Engineer: Which surface of the target does this binder cover, and what are the sequences?

Analyst: It lies across a helix, neighbouring strands and a loop of a relaxase/mobilization nuclease-like protein from Dyadobacter, a surface with both hydrophobic and charged side chains.

The target is: MIGKATLGSYAKGLIEYCYYDKHVSAKMRQRLDEQDVRGELVYIQNLGIKMHADGKLDLNYLINQFNSNHMQNTNLKKFMWHQSFSFAPGEKPGNETIAEISNEFAKEFGFEQNQMLVFKHEDSANLHFHIVANRIDFNGKNTSKHFHNWVFRRS

The starting minibinder, 88 residues long, is: DYPKSPDEFDKKVIKLVFKGSIAEIRKLIKEGKLKEAEKKAEALLEVADKLKEYYKGKDPGFVERYLNGQKAVVEKLLKEVKEKLKKQ

The two are predicted to dock like this:
């Protein structure tokens, strides 16, 4: 299992990256209803959710909520925390395990009361999931802790 | 209760992965999905062995207190699955 963290300033780009096919960044500028959905939403925290008529996530509804909290503390430019976890080939924890890991992540890194999304990707030999968290809570406070690139090594 | 290092969080994640994966294997056995249960158990044994190798020089107590026991549980599940497959 390998874990990696990245900070960013662009909620739309990160959320679209986690939901749609990452191999076609030029295609990500095309109409979103024409793109293949890649990410399965397996955990959501402190966010409203809406679906389009075709059953796809309304990503703008999610993006606007992240940006709304960011507007309360625009001095923190890199308000998006992206945490990924990759598993070994053949290692496929279920959605409940991913949700438990995501909850422990929120406790460890200061996101218990913050907006958070978790997308699962199963499009290759390696299962991986992406945690998308707002570093800013509903009161405009940066609650995030301990930023660094943590990498769990397989021997 | 107040982990301040990556190593403590890593071990929490490892514990959650074993707990969840063993529960999934037991569920698959109960549902009669024995070939799926076998594949998951074999993959989890490989994970256990790689983690034991990684931690033997870094935290041998974690190997002794946790990883050895989890490997033994998975080995028993795999034996049960293989015996049930012979009867089909």
């Amino acid at each position: 299992m390998i874990g990696k963290a990245t900070l960013g300033s662009y909620a739309k780009g990160l959320i679209e990256y986690c939901y749609y096919d990452k191999h076609v960044s030029a295609k990500m500028r095309q109409r979103l209803d024409e793109q293949d959905v890649r990410g399965e939403l397996v955990y959501i925290q402190n966010l409203g959710i809406k679906m389009h008529a075709d059953g796809k996530l309304d990503l703008n509804y999610l993006i606007n909520q992240f940006n709304s909290n960011h507007m309360q503390n625009t001095n923190l430019k890199k308000f998006m925390w992206h945490q990924s976890f990759s598993f070994a080939p053949g290692e496929k924890p279920g959605n409940e395990t991913i949700a438990e890991i995501s909850n422990e992540f929120a406790k460890e890194f200061g996101f218990e009361q913050n907006q958070m999304l978790v997308f699962k990707h199963e499009d290759s030999a390696n299962l991986h999931f992406h945690i998308v968290a707002n570093r800013i809570d509903f009161n405009g406070k940066n609650t995030s802790k301990h930023f660094h690139n943590w990498v769990f090594r397989r021997s | 209760d107040y982990p301040k290092s990556p190593d403590e969080f890593d071990k929490k994640v490892i514990k959650l992965v074993f707990k969840g994966s063993i529960a999934e294997i037991r569920k698959l056995i109960k549902e009669g999905k024995l070939k799926e249960a076998e594949k998951k158990a074999e993959a989890l044994l490989e994970v256990a062995d790689k983690l034991k190798e990684y931690y033997k020089g870094k935290d041998p107590g974690f190997v002794e207190r946790y990883l050895n026991g989890q490997k033994a549980v998975v080995e028993k599940l795999l034996k049960e699955v293989k015996e049930k497959l012979k009867k089909q």

All structures and outcomes here are computed predictions, untested by experiment.

Engineer: Each round is compared with the parent, the best design so far. What does the first substitution, p.Phe9Tyr, do?

Analyst: Phe9, in the binder's first helix, rests against target Phe85, Glu104, Phe105, Glu108, Phe109 and Trp150. With tyrosine, the modelled interaction gets much weaker, and no reliable pose emerges. The added hydroxyl may be costly to bury among those aromatic rings.

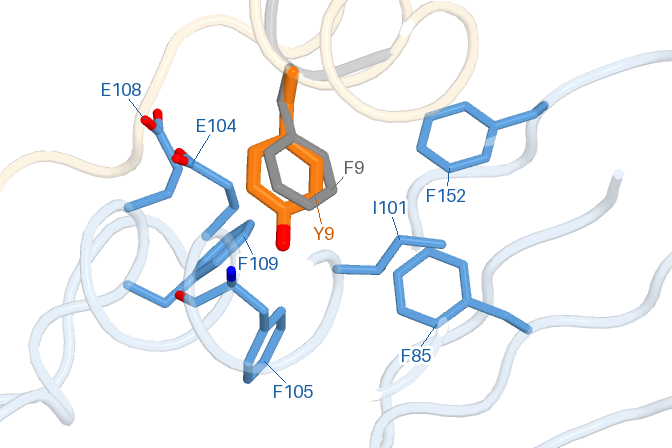
Binder p.Phe9Tyr is overlaid on the parent's pose, with the old side chain gray, the new one orange, and target residues including Phe85, Phe105 and Phe109 blue. Each close-up shows one of several predicted models, with close polar atoms joined by dashes; the text counts only contacts that most of the models share.

Engineer: What about p.Asp10Lys/p.Val13Leu/p.Leu16Asn, on the same helix?

Analyst: Binder Asp10 touches target Phe152, Val13 meets target Met1 and Ile101, and Leu16 lies against target Glu100 and Ile101. The modelled interaction is far weaker, with no dependable placement. Polar asparagine may remove useful hydrophobic cover, but the three effects cannot be separated.

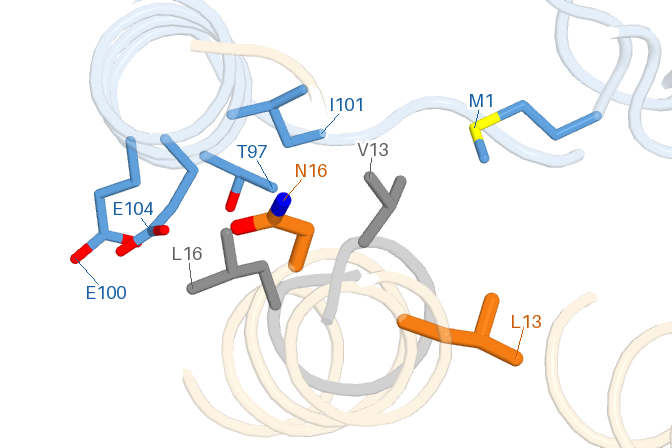
Binder p.Val13Leu/p.Leu16Asn is overlaid on the parent's pose near target Met1, Glu100 and Ile101.

Engineer: And p.Asp1Ser/p.Asp10Ile/p.Val13Leu?

Analyst: Asp1, at the binder's tip, has no steady partner, while Asp10 and Val13 have the contacts just described. The modelled interaction gets stronger, and this becomes the parent. Ile10 keeps target Phe152, and Leu13 adds target Phe85 to valine's contacts. Binder Val17 gains target Pro93, though binder Phe9 leaves target Phe85, and binder Leu16 and Lys19 loosen from target Glu100. Better hydrophobic packing is plausible, but no substitution earns the credit alone.

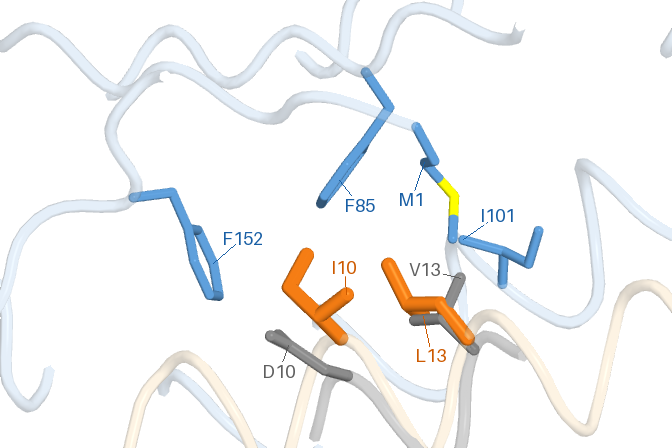
Binder p.Asp10Ile/p.Val13Leu appears with target Met1, Phe85, Ile101 and Phe152.

Engineer: How does p.Gly69Arg fare?

Analyst: Gly69, in the binder's third helix, makes no lasting target contact. The modelled interaction is about the same, so the parent stays. Binder Leu16 and Lys19 regain target Glu100, but the arginine finds no partner, probably because it is too distant.

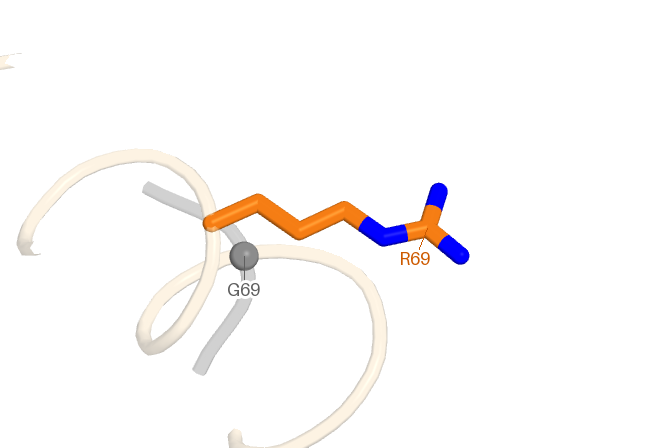
Binder p.Gly69Arg is shown, with no target residue near enough to draw.

Engineer: What happens with p.Lys19Arg?

Analyst: Lys19, in the binder's first helix, only grazes target Glu100. The modelled interaction hardly changes, and lysine is kept. Arginine forms a salt bridge with that glutamate while binder Val17 loses target Pro93. An exposed charge pair may gain little over contact with water.

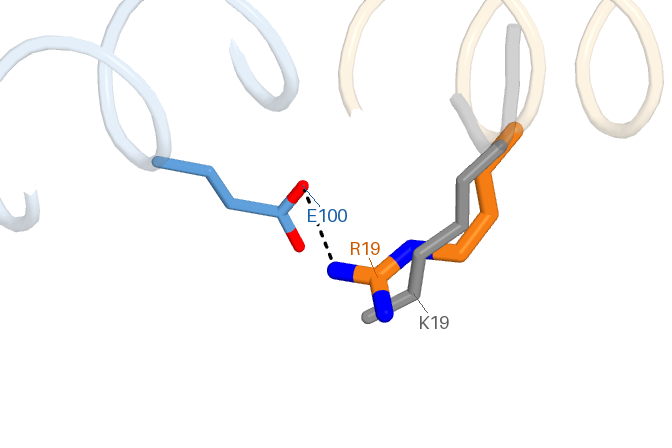
Binder p.Lys19Arg is drawn beside target Glu100.

Engineer: What comes of p.Ser5Trp/p.Val17Lys/p.Glu24Lys?

Analyst: Ser5, in the binder's opening loop, has no regular contact. In its first helix, Val17 touches target Pro93 and Glu24 hydrogen-bonds to the backbone of target Gly94. This round leaves the modelled interaction much weaker and the pose uncertain. A long, charged lysine may fit poorly in valine's place, though either other substitution could contribute.

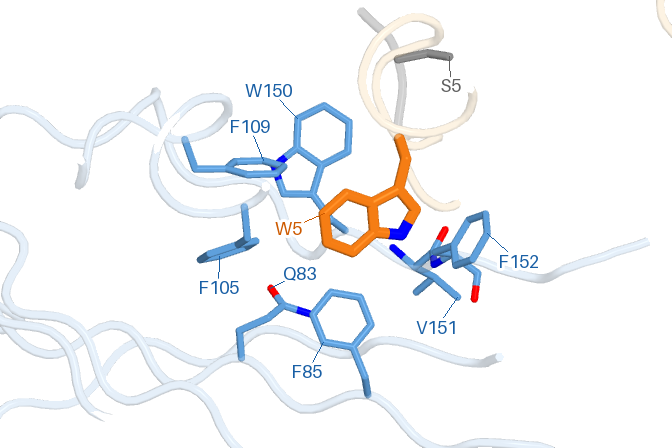
Binder p.Ser5Trp is shown with target residues including Phe109, Trp150 and Phe152.

Engineer: And p.Ser5Val/p.Val47Ile/p.Tyr54Trp?

Analyst: Binder Ser5 is still unpartnered. In the second helix, Val47 meets target Glu91 and Tyr54 brushes target Ser155. The modelled interaction gets weaker. Val5 reaches target Trp150, Ile47 keeps target Glu91, and Trp54 settles against target Ser155. However, binder Pro6 loses target Trp150 and binder Val17 loses target Pro93, so the added bulk may displace existing packing.

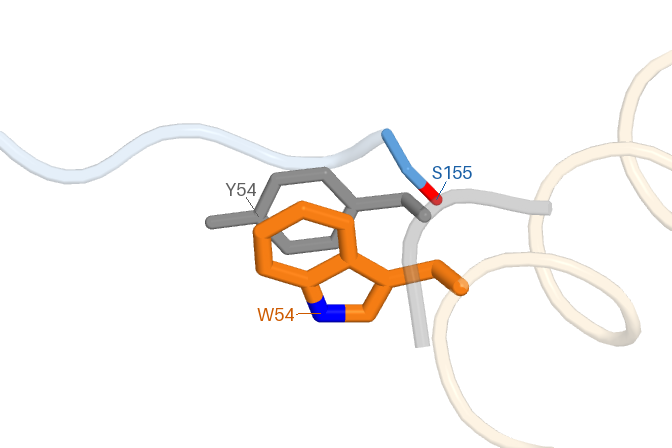
Binder p.Tyr54Trp appears beside target Ser155.

Engineer: What does p.Ala43Gly do?

Analyst: Ala43, in the binder's second helix, sits against target Gly90. Removing its methyl group makes the modelled interaction stronger, and the substitution is carried forward. Glycine only skims target Gly90, and binder Val17 loses target Pro93. These contacts do not explain the gain.

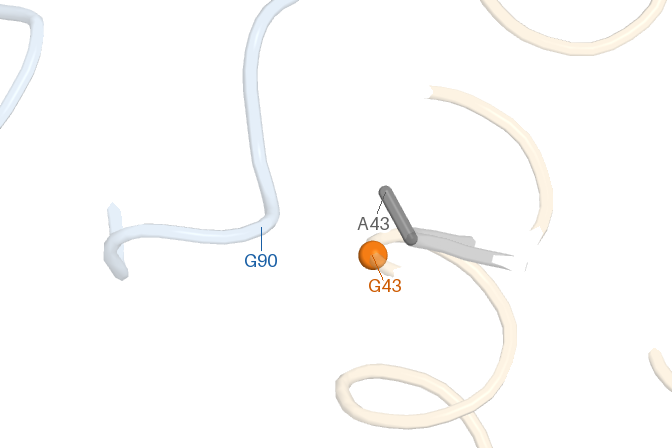
Binder p.Ala43Gly is drawn with target Gly90.

Engineer: How about p.Lys4Thr/p.Glu24Thr/p.Gly43His?

Analyst: Lys4, in the binder's opening loop, grazes target Phe147, Glu24 bonds to the backbone of target Gly94, and Gly43 skims target Gly90. A much weaker modelled interaction follows, without a trustworthy pose. Threonine may be too short to keep the backbone bond, but the cause is unresolved.

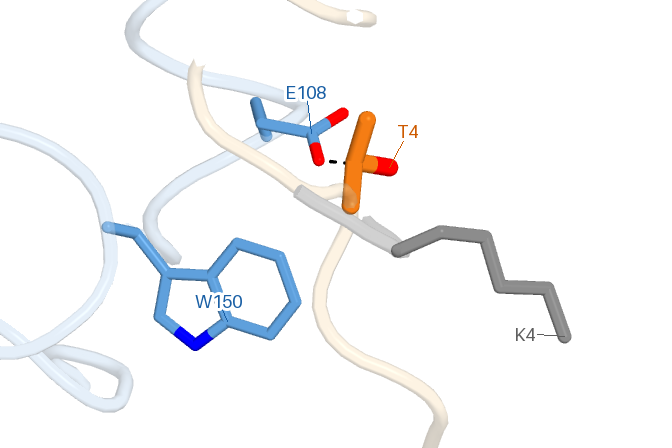
Binder p.Lys4Thr is shown near target Glu108 and Trp150.

Engineer: What is the effect of p.Lys40Val?

Analyst: Lys40, in the binder's second helix, hydrogen-bonds to the backbone of target Lys92. The modelled interaction gets stronger, giving a new parent. Valine nestles against target Gly90 and Lys92, and the pose shifts. Target Arg154 gains a salt bridge with binder Asp7 and packing from binder Ile10. Binder Leu16 trades target Glu104 for Glu100, and binder Glu24 loses its backbone bond. A compact, uncharged side chain probably lets the binder seat differently against the loop.

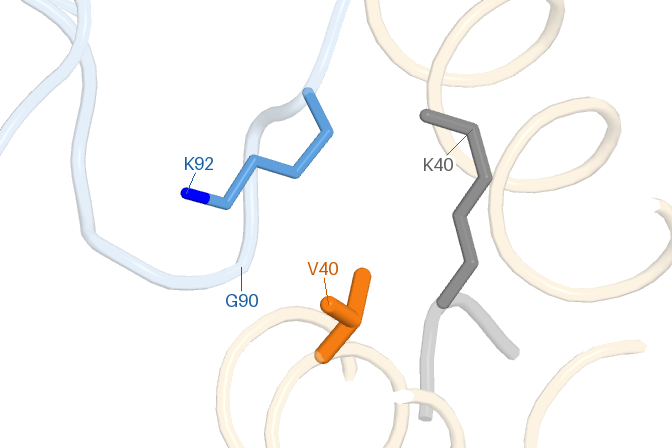
Binder p.Lys40Val appears with target Gly90 and Lys92.

Engineer: And p.Val17Leu?

Analyst: Binder Val17 now rests on target Phe87 and Glu91. With leucine, the modelled interaction is much weaker. It touches target Met1, Phe87, Pro93 and Ile101, but binder Asp7 and Tyr54 lose their hold on target Arg154. The larger side chain may lever the binder out of position, so extra local contacts can mislead.

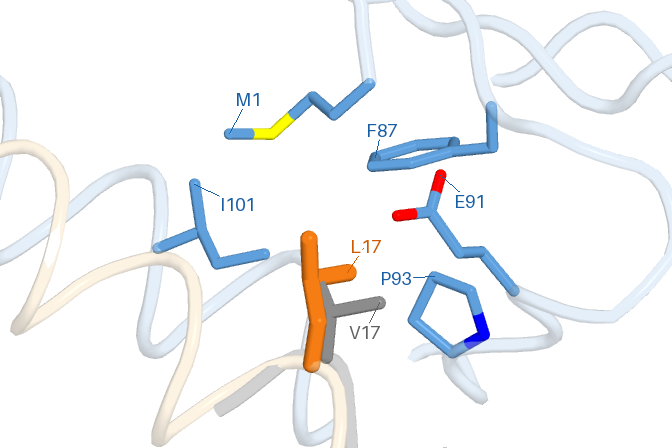
Binder p.Val17Leu is drawn among target Met1, Phe87, Glu91, Pro93 and Ile101.

Engineer: What about p.Val17Tyr?

Analyst: It replaces the same valine against target Phe87 and Glu91. The modelled interaction again gets far weaker, this time with no credible pose. Leucine, tyrosine and the earlier lysine are all larger than valine, which suggests limited room here.

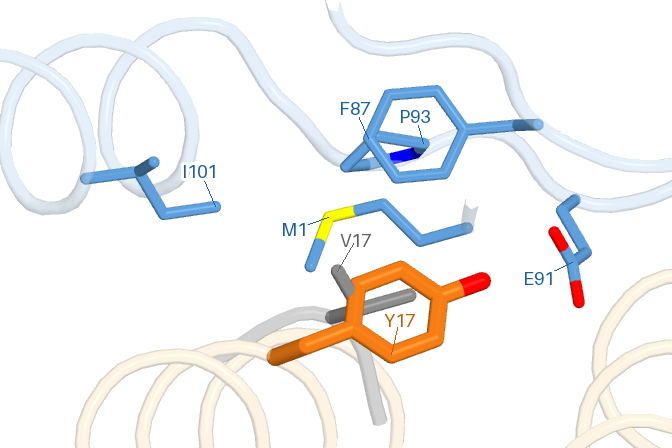
Binder p.Val17Tyr is shown among target Met1, Phe87, Glu91, Pro93 and Ile101.

Engineer: How does p.Leu44Gln turn out?

Analyst: Leu44, in the binder's second helix, covers target Gly90. Glutamine makes the modelled interaction much weaker. It only brushes target Gly90 and Glu91, while target Arg154 loses its links to binder Asp7 and Ile10 and its hydrogen bond with binder Tyr54. Leucine's nonpolar packing on the loop probably steadies the wider interface.

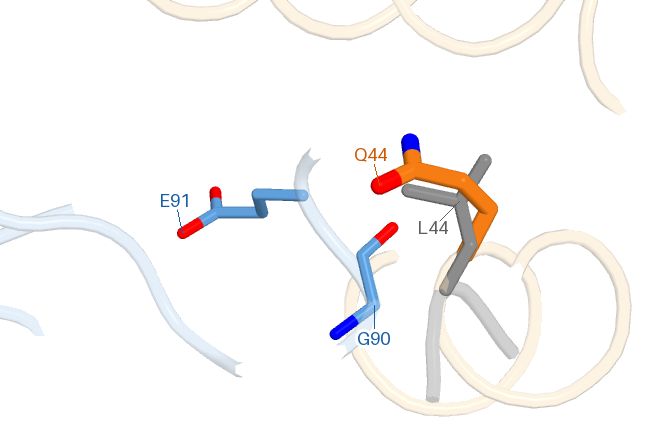
Binder p.Leu44Gln appears beside target Gly90 and Glu91.

Engineer: What does p.Phe9Tyr do in the current parent?

Analyst: Binder Phe9 now lies against Glu104, Phe105, Glu108 and Phe109 of the target helix. Once more the modelled interaction is far weaker and the placement unreliable. The same result in two backgrounds suggests that this site has no place for the hydroxyl.

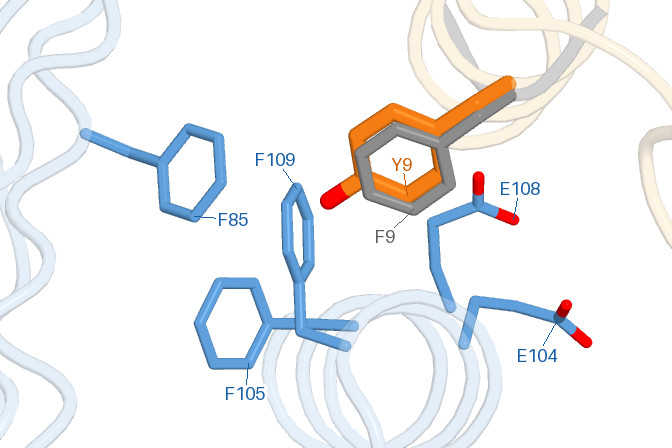
Binder p.Phe9Tyr is overlaid on the parent's pose near target Phe85, Glu104, Phe105, Glu108 and Phe109.

Engineer: And p.Gly43His by itself?

Analyst: Binder Gly43 has only glancing contact with target Gly90. The modelled interaction is essentially unchanged, and glycine stays. Histidine leans on target Pro89, so this position apparently has room. That hints that histidine's companions account for the earlier result, although the parent and pose differ.

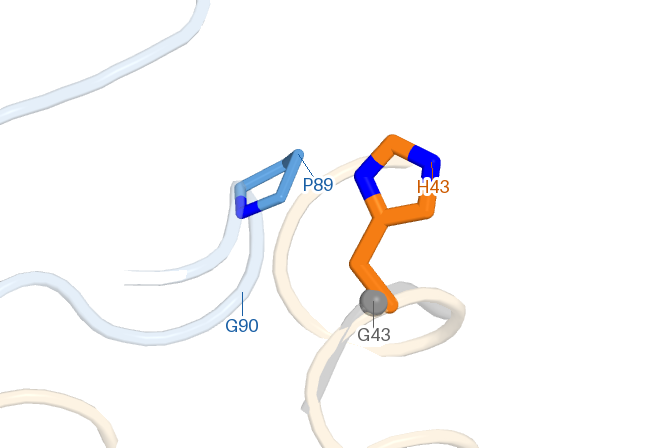
Binder p.Gly43His is drawn with target Pro89 and Gly90.

Engineer: What follows from p.Ile10Tyr/p.Glu24Ala/p.Tyr55Asp?

Analyst: Binder Ile10 touches target Phe152 and Arg154, and Glu24 meets target Lys92. Tyr55, in the binder's second helix, lies against target Arg154 and hydrogen-bonds to it. The modelled interaction gets weaker. Tyr10 meets target Met1 and Phe152, Ala24 scarcely reaches target Lys92, and Asp55 has no steady partner. Target Arg154 also loses contacts with binder Asp7, Leu51 and Tyr54. Disruption around that arginine is a likely cause, and an opposite charge does not appear to compensate.

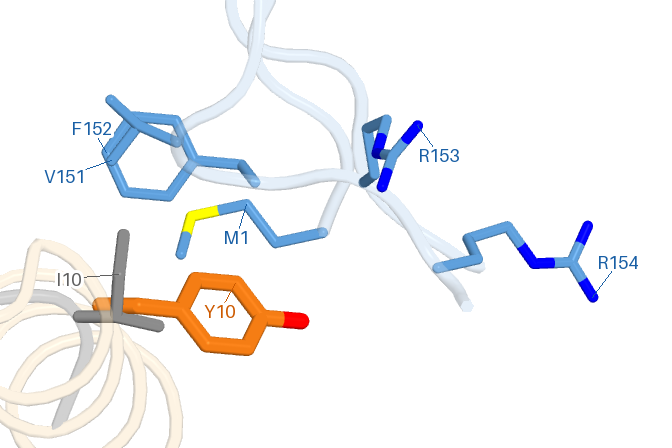
Binder p.Ile10Tyr is shown with target residues including Met1, Phe152 and Arg154.

Engineer: What about p.Leu13Arg?

Analyst: Binder Leu13 sits among target Met1, Phe85 and Ile101. The modelled interaction becomes much weaker, and no convincing pose remains. Arginine probably brings an unpaired charge into a hydrophobic patch.

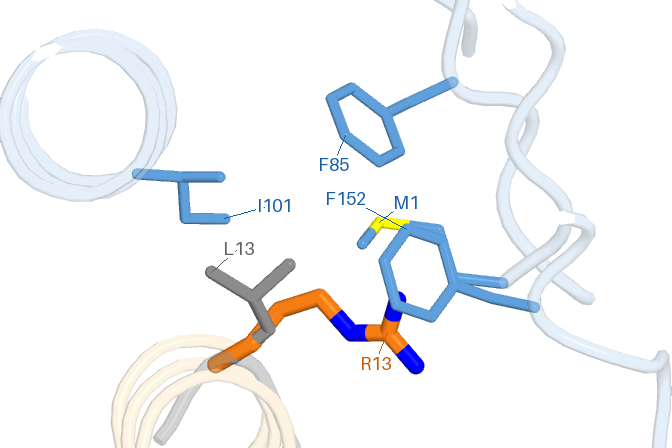
Binder p.Leu13Arg appears with target Met1, Phe85, Ile101 and Phe152.

Engineer: Which design comes out best overall?

Analyst: The one carrying p.Asp1Ser/p.Asp10Ile/p.Val13Leu/p.Lys40Val/p.Ala43Gly. Its modelled interaction is much stronger than the starting design's, and its interface is predicted with confidence.

Its sequence is: SYPKSPDEFIKKLIKLVFKGSIAEIRKLIKEGKLKEAEKVAEGLLEVADKLKEYYKGKDPGFVERYLNGQKAVVEKLLKEVKEKLKKQ

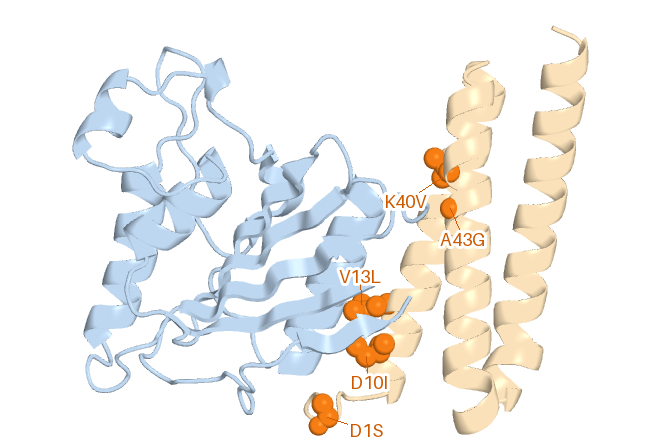
The whole final complex shows the target in pale blue and the binder in pale orange, with side chains that differ from the start as orange spheres.

Engineer: So what does this target want from a binder?

Analyst: The predictions favor a closely fitted hydrophobic face on the binder's first helix. That means phenylalanine at position 9 against target Phe105 and Phe109, and a small valine at 17 against target Phe87. Isoleucine at 10 and leucine at 13, favored as part of one combination, cover target Phe152, Met1, Phe85 and Ile101, with binder Leu16 alongside. Binder Lys12 and Lys19 add salt bridges to target Glu104 and Glu100.

On the second helix, they favor nonpolar Val40 and Leu44 against the target loop around Gly90. Glycine is preferred to alanine at binder position 43, though histidine is tolerated in the final pose. Target Arg154 is held by the charge of binder Asp7, the packing of Ile10, Ile14 and Leu51, and hydrogen bonds from Tyr54 and Tyr55.

The predictions argue against tyrosine at binder position 9, arginine at 13, larger side chains at 17, polar glutamine at 44, and substitutions that loosen the group around target Arg154.